# Designing a nanobody against a YolD-like protein

This site on a YolD-like protein from Bacillota mixes hydrophobic side chains with charged groups and exposed backbone, spread over helix, loop and strand. A binder must cover the greasy parts while compensating any polar group that it takes away from water.

Target sequence: MKEKINRAAQFMPFDALKGLQQALREREEKMSRVSKKELTEEQNEQISCKLNLLCKGDYAEVIYYLKGHYLSLGGRVTEINAPYKYLVILNRKIPFSEIYKISLGEGKTD

Starting nanobody: DVQLQASGGGSVQAGGSLRLSCVASQNIQTFNRTGWYRQVPGSQRERVALISSRYTYYAGSVEGRFTISRDNAKNSIYLQMNNLKPEDSAVYYCRANKGDDYWGQGTQVTVSS

Structure prediction before any mutation:
Amino acid sequence: MKEKINRAAQFMPFDALKGLQQALREREEKMSRVSKKELTEEQNEQISCKLNLLCKGDYAEVIYYLKGHYLSLGGRVTEINAPYKYLVILNRKIPFSEIYKISLGEGKTD
Amino acid sequence: DVQLQASGGGSVQAGGSLRLSCVASQNIQTFNRTGWYRQVPGSQRERVALISSRYTYYAGSVEGRFTISRDNAKNSIYLQMNNLKPEDSAVYYCRANKGDDYWGQGTQVTVSS
């Protein structure tokens, strides 16, 4: 006679558990937010230099501030708009004012 | 329409120098950004040096050895390449941006050891 493994049935409402997990993720996200860092004059000049020289089609890597977080994004610049002060990488519109660091990829490959 | 003509490439021994020239068909002062790129077959095109009215930029691999400049009177962009190394061997392209993006035809640089 073969033994049968008895498992406890789960009766938690799926929508209640889903709602709780979402609320916990939102609380964790809010608590992990950081303030936007002030840049030194040297850091601002480096960003200005790279932005002045950057053209559409160039590869760039950007660290930028969004909704309490610093994010990293690298790719080919598909738009750079100096009058409205933004650039686009991987369909992400990045305002110049939110850039923490930008690199033109010098020495990164090979 | 803007045309760029690159020249000055050639063969040279390691440690040697070359000067690349790029002549534009329009007033070079009207371009926002100009520069030099290079490409070895089978690799991505690499940014070498850039120049605007306010700034210059050099790739780390060439900084201190290469100098980019502009001559508005001659409508030209130059790349002075000193202390050349075999890894500098590539086709060098000039680029100019004036809303649209324009490329020269390239000039071959070959550095033998």
């Amino acid at each position: 006679m073969k033994e049968k493994i008895n498992r406890a049935a789960q009766f938690m409402p799926f929508d209640a558990l889903k709602g709780l997990q979402q609320a916990l993720r939102e609380r964790e996200e809010k608590m992990s937010r950081v303030s936007k860092k002030e840049l030194t004059e040297e850091q601002n000049e480096q960003i200005s230099c790279k932005l002045n020289l950057l053209c559409k089609g160039d590869y760039a890597e950007v660290i930028y501030y969004l909704k309490g977080h610093y994010l990293s994004l690298g790719g080919r610049v598909t738009e750079i708009n100096a009058p409205y002060k933004y650039l686009v990488i991987l369909n992400r519109k990045i305002p110049f004012s939110e850039i923490y660091k930008i690199s033109l990829g010098e020495g990164k490959t090979d | 329409d803007v045309q760029l003509q690159a020249s000055g490439g050639g063969s040279v021994q390691a440690g040697g120098s070359l000067r690349l020239s790029c002549v534009a068909s329009q007033n070079i002062q009207t371009f926002n950004r100009t520069g030099w790129y290079r490409q070895v077959p089978g690799s991505q095109r690499e940014r070498v040096a850039l120049i605007s009215s306010r700034y210059t930029y050099y790739a780390g691999s060439v900084e201190g050895r290469f100098t980019i400049s502009r001559d508005n009177a001659k409508n030209s962009i130059y790349l002075q390449m000193n202390n050349l190394k075999p890894e500098d061997s590539a086709v060098y392209y000039c680029r100019a941006n004036k809303g649209d993006d324009y490329w020269g035809q390239g000039t071959q640089v070959t550095v033998s050891s």

All structures and binding outcomes here come from a computational model, and none has been measured. Residues are numbered sequentially along each chain, without an antibody numbering scheme. Every edit is in the binder, and each candidate is compared with the parent, the best design so far.

1. What does I51N/S52P do in CDR2? The candidate is expected to be a weaker binder. In the parent, binder I51 grazes target L53 and binder S52 hydrogen-bonds to target N52, but the candidate has no reliable placement. Proline removes a hydroxyl and constrains the backbone, while asparagine makes a hydrophobic position polar, so either could be responsible.

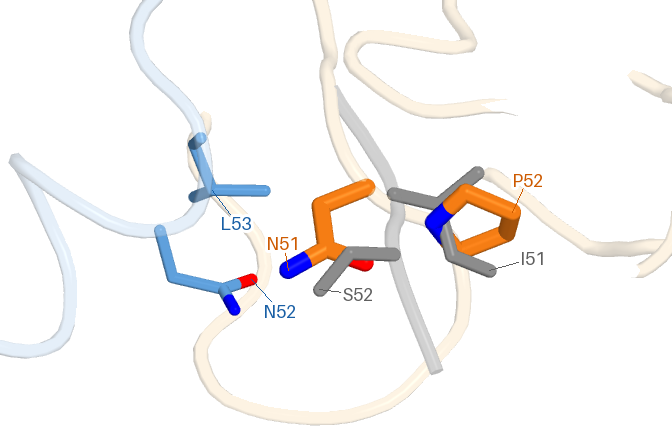
I51N/S52P is overlaid on the parent's pose near target N52 and L53, with old side chains gray, new ones orange and target residues blue. Each close-up shows one of several predicted models, with close polar atoms joined by dashes; only those that persist from model to model count as bonds in the text.

2. How does Y58I, further along CDR2, compare? Predicted binding is about the same, and the parent is kept. Binder Y58 has no consistent target contact to lose, which may explain the tie, although the candidate's own pose is uncertain.

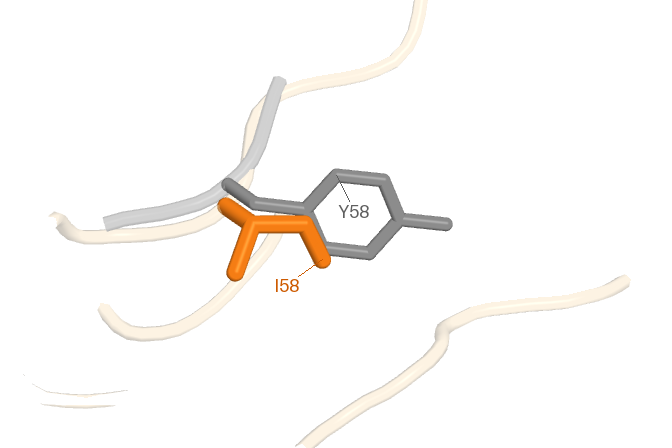
Y58I is shown with no target residue close enough to draw.

3. What follows from Y55F/N97F/D100R, spanning CDR2 and CDR3? A weaker binder is expected. Binder Y55 lies along the target helix and hydrogen-bonds to its E45, binder N97 rests on target C55, and binder D100 has no steady partner. Phenylalanine cannot make that hydrogen bond, but with other edits present and no dependable pose, the cause stays open.

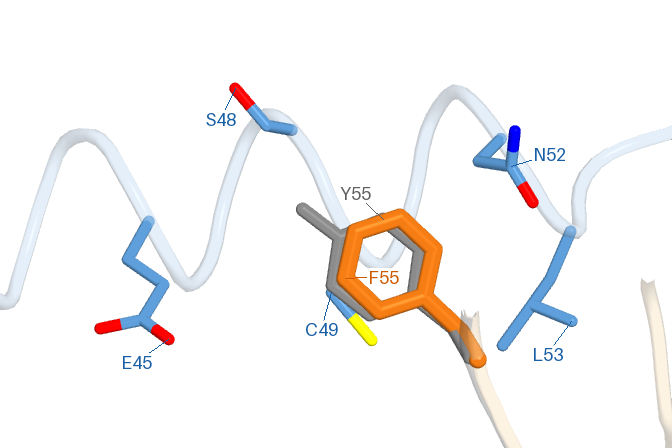
Y55F is shown with target E45, S48, C49, N52 and L53.

4. How does the CDR2 pair S52L/Y55R fare? It is expected to be a weaker binder, and its position on the target is unresolved. Leucine cannot keep the serine's hydrogen bond to target N52. Arginine could in principle pair with target E45, but it may be a poor substitute for a ring lying against target C49 and L53.

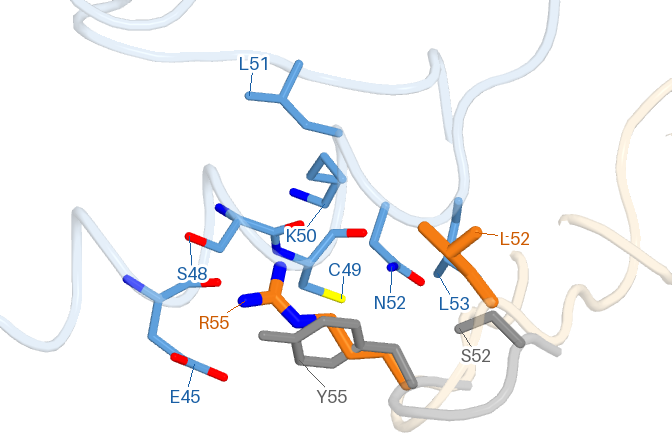
S52L/Y55R is overlaid on the parent's pose near target E45, C49, N52 and L53.

5. What happens when R33S/Y58I/N97Y alters all three CDRs? This candidate is expected to be a stronger binder and becomes the parent. Binder R33 spanned target N52 through C55, hydrogen-bonding to the backbone of N52 and L54. The compact serine instead touches target L53 and bonds to its backbone. Binder Y97 extends the asparagine's contact with target C55 to K56 and I80, while binder I58 remains unengaged. Elsewhere, binder Y57 gains a bond to the backbone of target G105 but leaves target L53. A closer fit around the target loop is plausible, though no single edit can be credited.

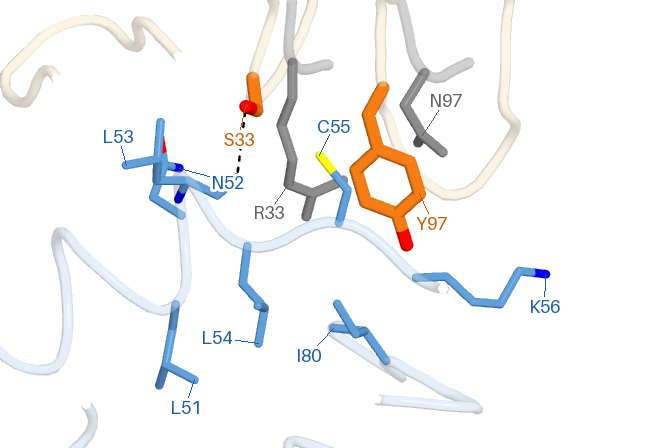
R33S and N97Y are shown with target N52, L53, L54, C55, K56 and I80.

6. Where does N32W/Y97P/G99R, in CDR1 and CDR3, lead? The expectation is a far weaker binder, with no settled pose. Binder N32 and G99 only brush target N52 and K56, respectively, and both become bulky. Proline also removes the ring covering target C55, K56 and I80, and may distort CDR3.

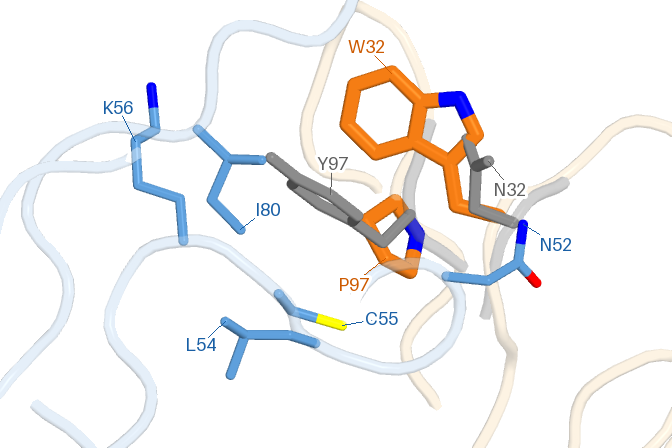
N32W and Y97P are overlaid on the parent's pose near target N52, C55, K56 and I80.

7. What does Y57F, the removal of one CDR2 hydroxyl, change? A far stronger binder is expected, and the edit is carried forward. Tyrosine touched target L104 and G105 and bonded to the G105 backbone, whereas phenylalanine lies against target L104 and G107. New backbone-to-backbone hydrogen bonds join binder T56 to target D110, binder I58 to target K108, and binder G60 to target E106. The hydroxyl probably favored an arrangement that kept the chains from pairing like neighboring strands in a sheet. A hydrogen bond can cost more than it contributes.

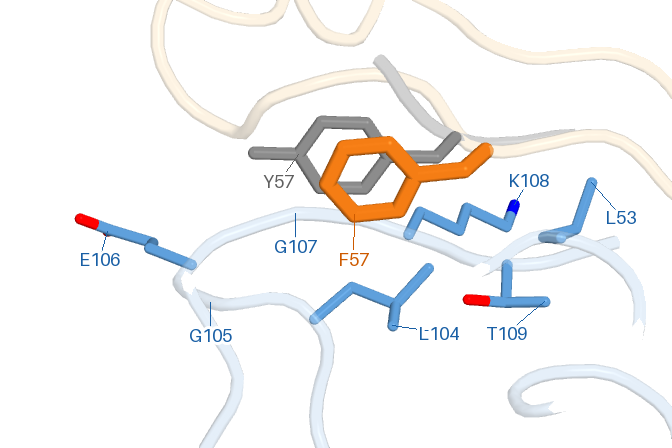
Y57F is shown with target L53 and L104 through T109.

8. Does the isomer swap I51L matter in CDR2? It is expected to give a weaker binder. Either side chain only skims target L53, so direct contact does not explain the result. Despite some new contacts nearby, binder S33 shifts its backbone bond from target L53 to N52, binder S52 loses its bond to target N52, and binder R47 loses a salt bridge to target D58. Isoleucine may help position its neighbors.

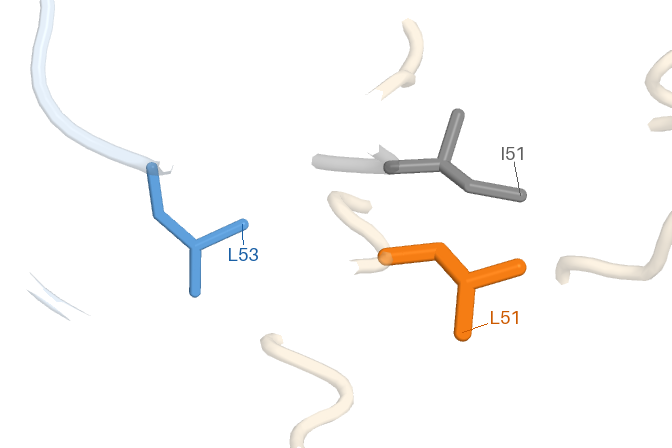
I51L is shown beside target L53.

9. What is the effect of S33L/S52D in CDR1 and CDR2? The candidate is expected to be a much weaker binder and cannot be placed reliably. The parent's serines bond to the target's L53 backbone and to its N52, respectively. Leucine has no hydroxyl to offer, and aspartate brings a charge that may be costly to bury.

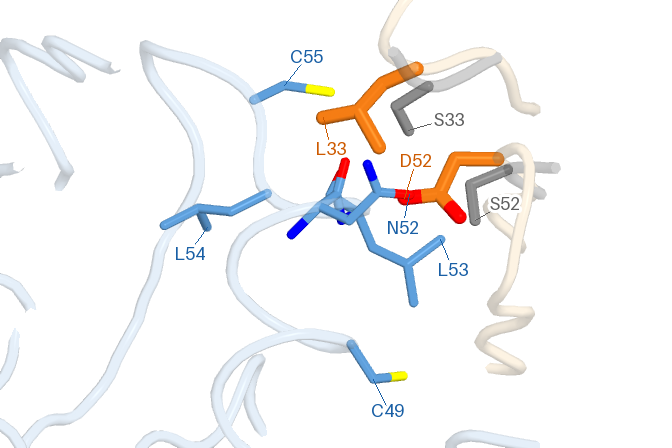
S33L/S52D is overlaid on the parent's pose near target N52, L53 and C55.

10. How does CDR2 respond to R54Y/F57Y/I58E? A far weaker binder is predicted. Binder position 54 trades a salt bridge with target E45 for a glancing contact with target N52. Binder Y57 bonds to the target G105 backbone again, and the backbone pairing with target E106, K108 and D110 disappears. This fits the proposed conflict between hydroxyl and pairing, although the other edits may contribute.

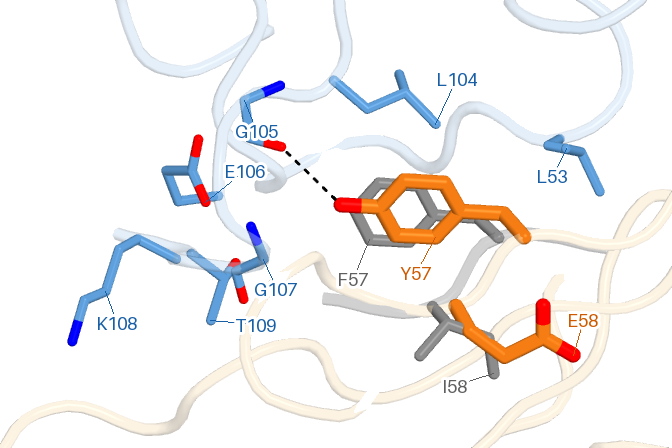
F57Y and I58E are shown with target L53 and L104 through T109.

11. What comes of Y55T/T56S, which shrinks adjacent CDR2 residues? The result is expected to be a stronger binder, and it becomes the parent. Binder T55 gives up the tyrosine's bond to target E45 but keeps contact with target C49 and L53 and bonds to the target D110 backbone. Binder S56 preserves the backbone pairing. Binder R54 gains a bond to target S48 and binder L50 reaches target C55, although binder S52 loses its bond to target N52. The smaller pair may fit better between helix and strand.

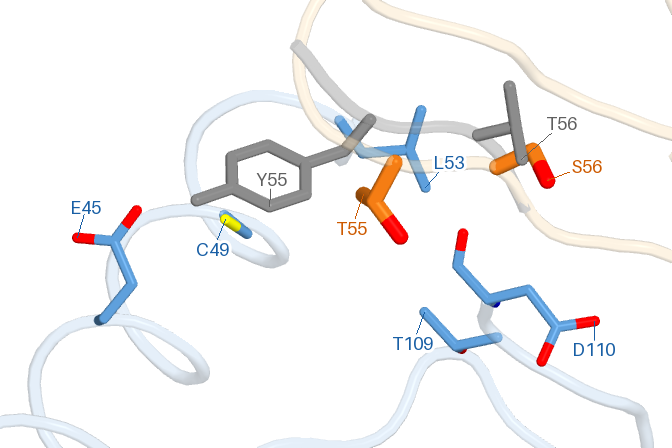
Y55T/T56S is shown with target E45, C49, L53, T109 and D110.

12. How does L50F/Y97L, in CDR2 and CDR3, turn out? It is expected to be a far weaker binder, without a trustworthy pose. Binder L50 sits against target L53 and C55, where a ring may be too large. Binder Y97 covers target C55 and K56 and now bonds to the K56 backbone, a role that leucine may fill poorly.

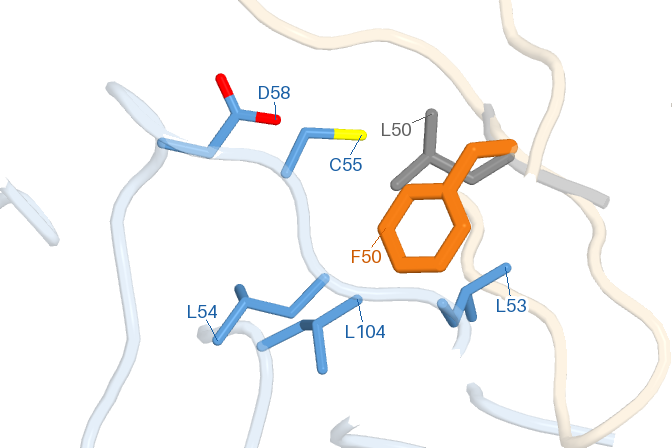
L50F is overlaid on the parent's pose near target L53, C55, D58 and L104.

13. What does I51F/S52F/Y97W do to the same loops? The prediction is a much weaker binder. Binder I51 and S52 lie at the fringe of target L53, and binder Y97 already fits against the target loop. Enlarging them all may crowd the interface, but no clear pose emerges to confirm this.

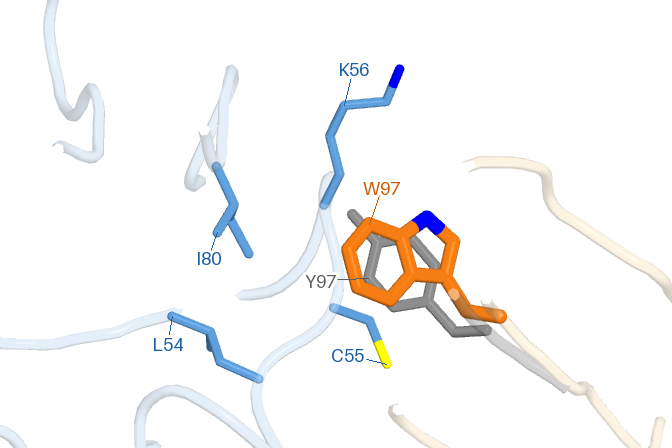
Y97W is overlaid on the parent's pose near target L54, C55, K56 and I80.

14. What about S33G alone, in CDR1? This candidate is expected to be a far weaker binder, and its placement is uncertain. Glycine removes the side chain from a residue that touches target L53 and bonds to its backbone, and it also loosens the loop. The single edit shows that serine matters in the model, possibly for both reasons.

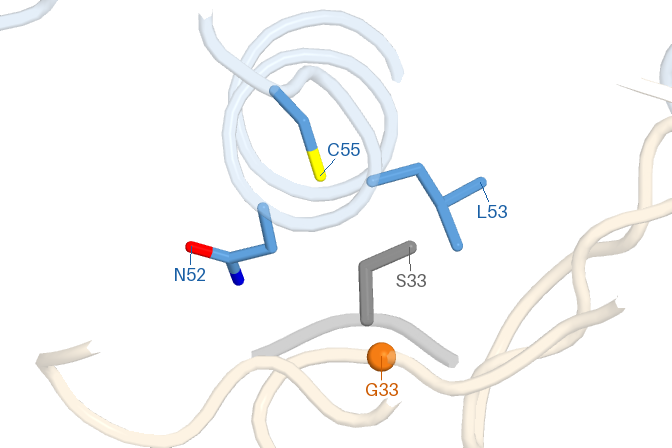
S33G is shown with target N52, L53 and C55.

15. How does S56Q in CDR2 compare? It is expected to be a comparable binder, so the parent stays. Glutamine keeps the backbone bond to target D110 and adds packing there, while binder I58 loses its packing against target K108. A bond made through the main chain probably leaves some freedom in the side chain.

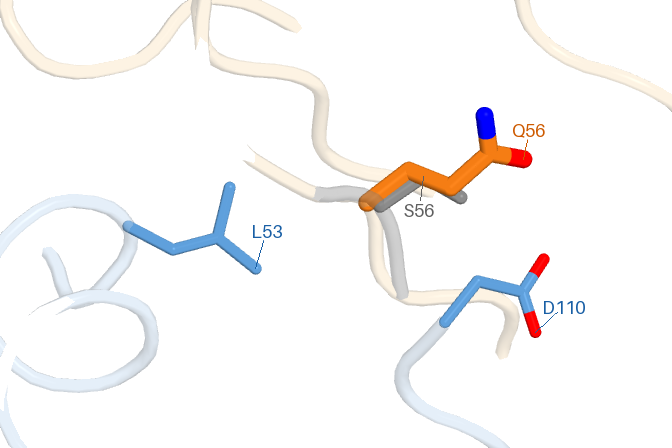
S56Q is shown with target L53 and D110.

16. What does S33F bring to CDR1? A much weaker binder is expected, with no convincing pose. The phenyl ring cannot donate a hydrogen bond to the target L53 backbone, and it may be too rigid to fit where the flexible starting arginine did.

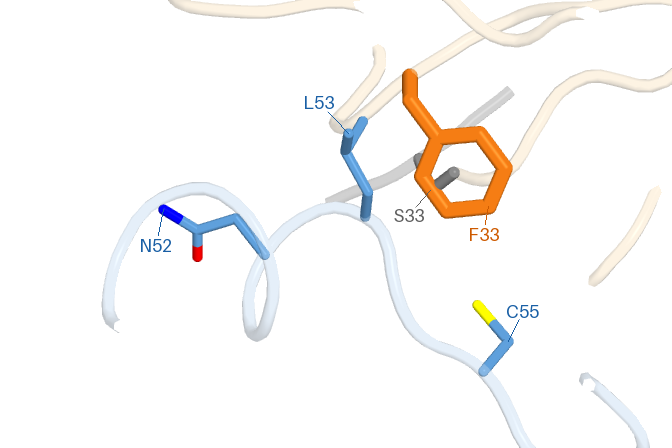
S33F is shown with target N52, L53 and C55.

17. What results from F57E/I58V/R95K across CDR2 and CDR3? The candidate is expected to be a far weaker binder, and its contacts cannot be assigned. Glutamate puts charge where a ring covered target L104, and valine shortens the side chain against target K108. Lysine keeps a positive charge but may not reproduce arginine's simultaneous hold on target D58 and the target K56 backbone. These effects cannot be separated here.

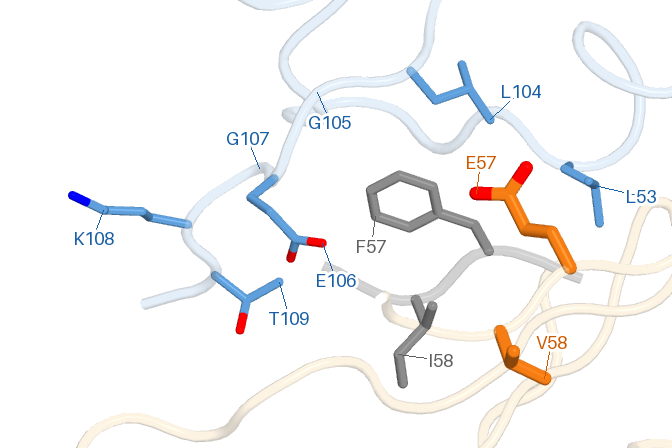
F57E and I58V are overlaid on the parent's pose near target L53 and L104 through T109.

18. How does S33T/S52L fare in CDR1 and CDR2? It is predicted to be a much weaker binder and lacks a reliable pose. Threonine keeps a hydroxyl, but its methyl group may crowd target L53. Leucine adds bulk where serine only grazes target N52 and L53. Since S52L also appears in candidate 4, threonine alone cannot be blamed.

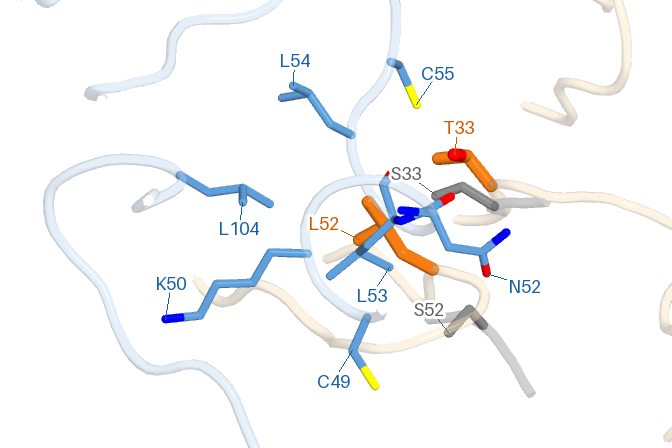
S33T/S52L is overlaid on the parent's pose near target C49, N52, L53 and C55.

19. What follows from N32K/F57I/Y97I, one edit in each CDR? A far weaker binder is expected, with no well-defined placement. Lysine replaces an asparagine resting on target N52, and isoleucines replace the rings against target L104 and C55. Branched side chains may be poor substitutes for flat aromatic faces, though the added charge could also matter.

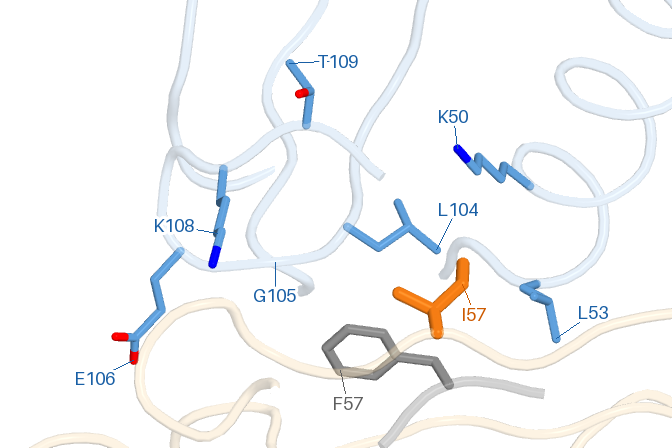
F57I is overlaid on the parent's pose near target L53, L104, E106 and K108.

The best design overall is candidate 11, which carries R33S/Y55T/T56S/Y57F/Y58I/N97Y. It is expected to be a far stronger binder than the starting nanobody, and its interface is predicted with confidence.

Final sequence: DVQLQASGGGSVQAGGSLRLSCVASQNIQTFNSTGWYRQVPGSQRERVALISSRTSFIAGSVEGRFTISRDNAKNSIYLQMNNLKPEDSAVYYCRAYKGDDYWGQGTQVTVSS

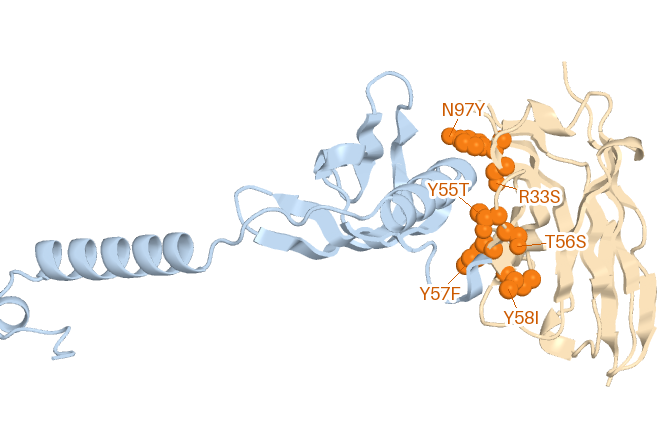
The final complex shows the target in pale blue and the binder in pale orange, with side chains that differ from the start as orange spheres.

The predictions favor a binder whose backbone at positions 56, 58 and 60 pairs with target D110, K108 and E106. Phenylalanine at binder position 57, against target L104, is the clearest way to support that pairing, while position 56 accepts serine or glutamine. Around target L53 and C55, the favored binder offers a small hydroxyl at 33, leucine at 50, threonine at 55 and tyrosine at 97, though only position 33 is tested alone. Binder arginines meet the acidic groups, with R54 at target E45 and both R47 and R95 at target D58, which also hydrogen-bonds to the binder's framework Y37.

The predictions disfavor a tyrosine hydroxyl at binder position 57, glycine or phenylalanine at 33, and even leucine in place of I51. With less certainty, because the edits come in groups, they also argue against bulk or charge at binder position 52 and against giving up the aromatic rings at 57 and 97.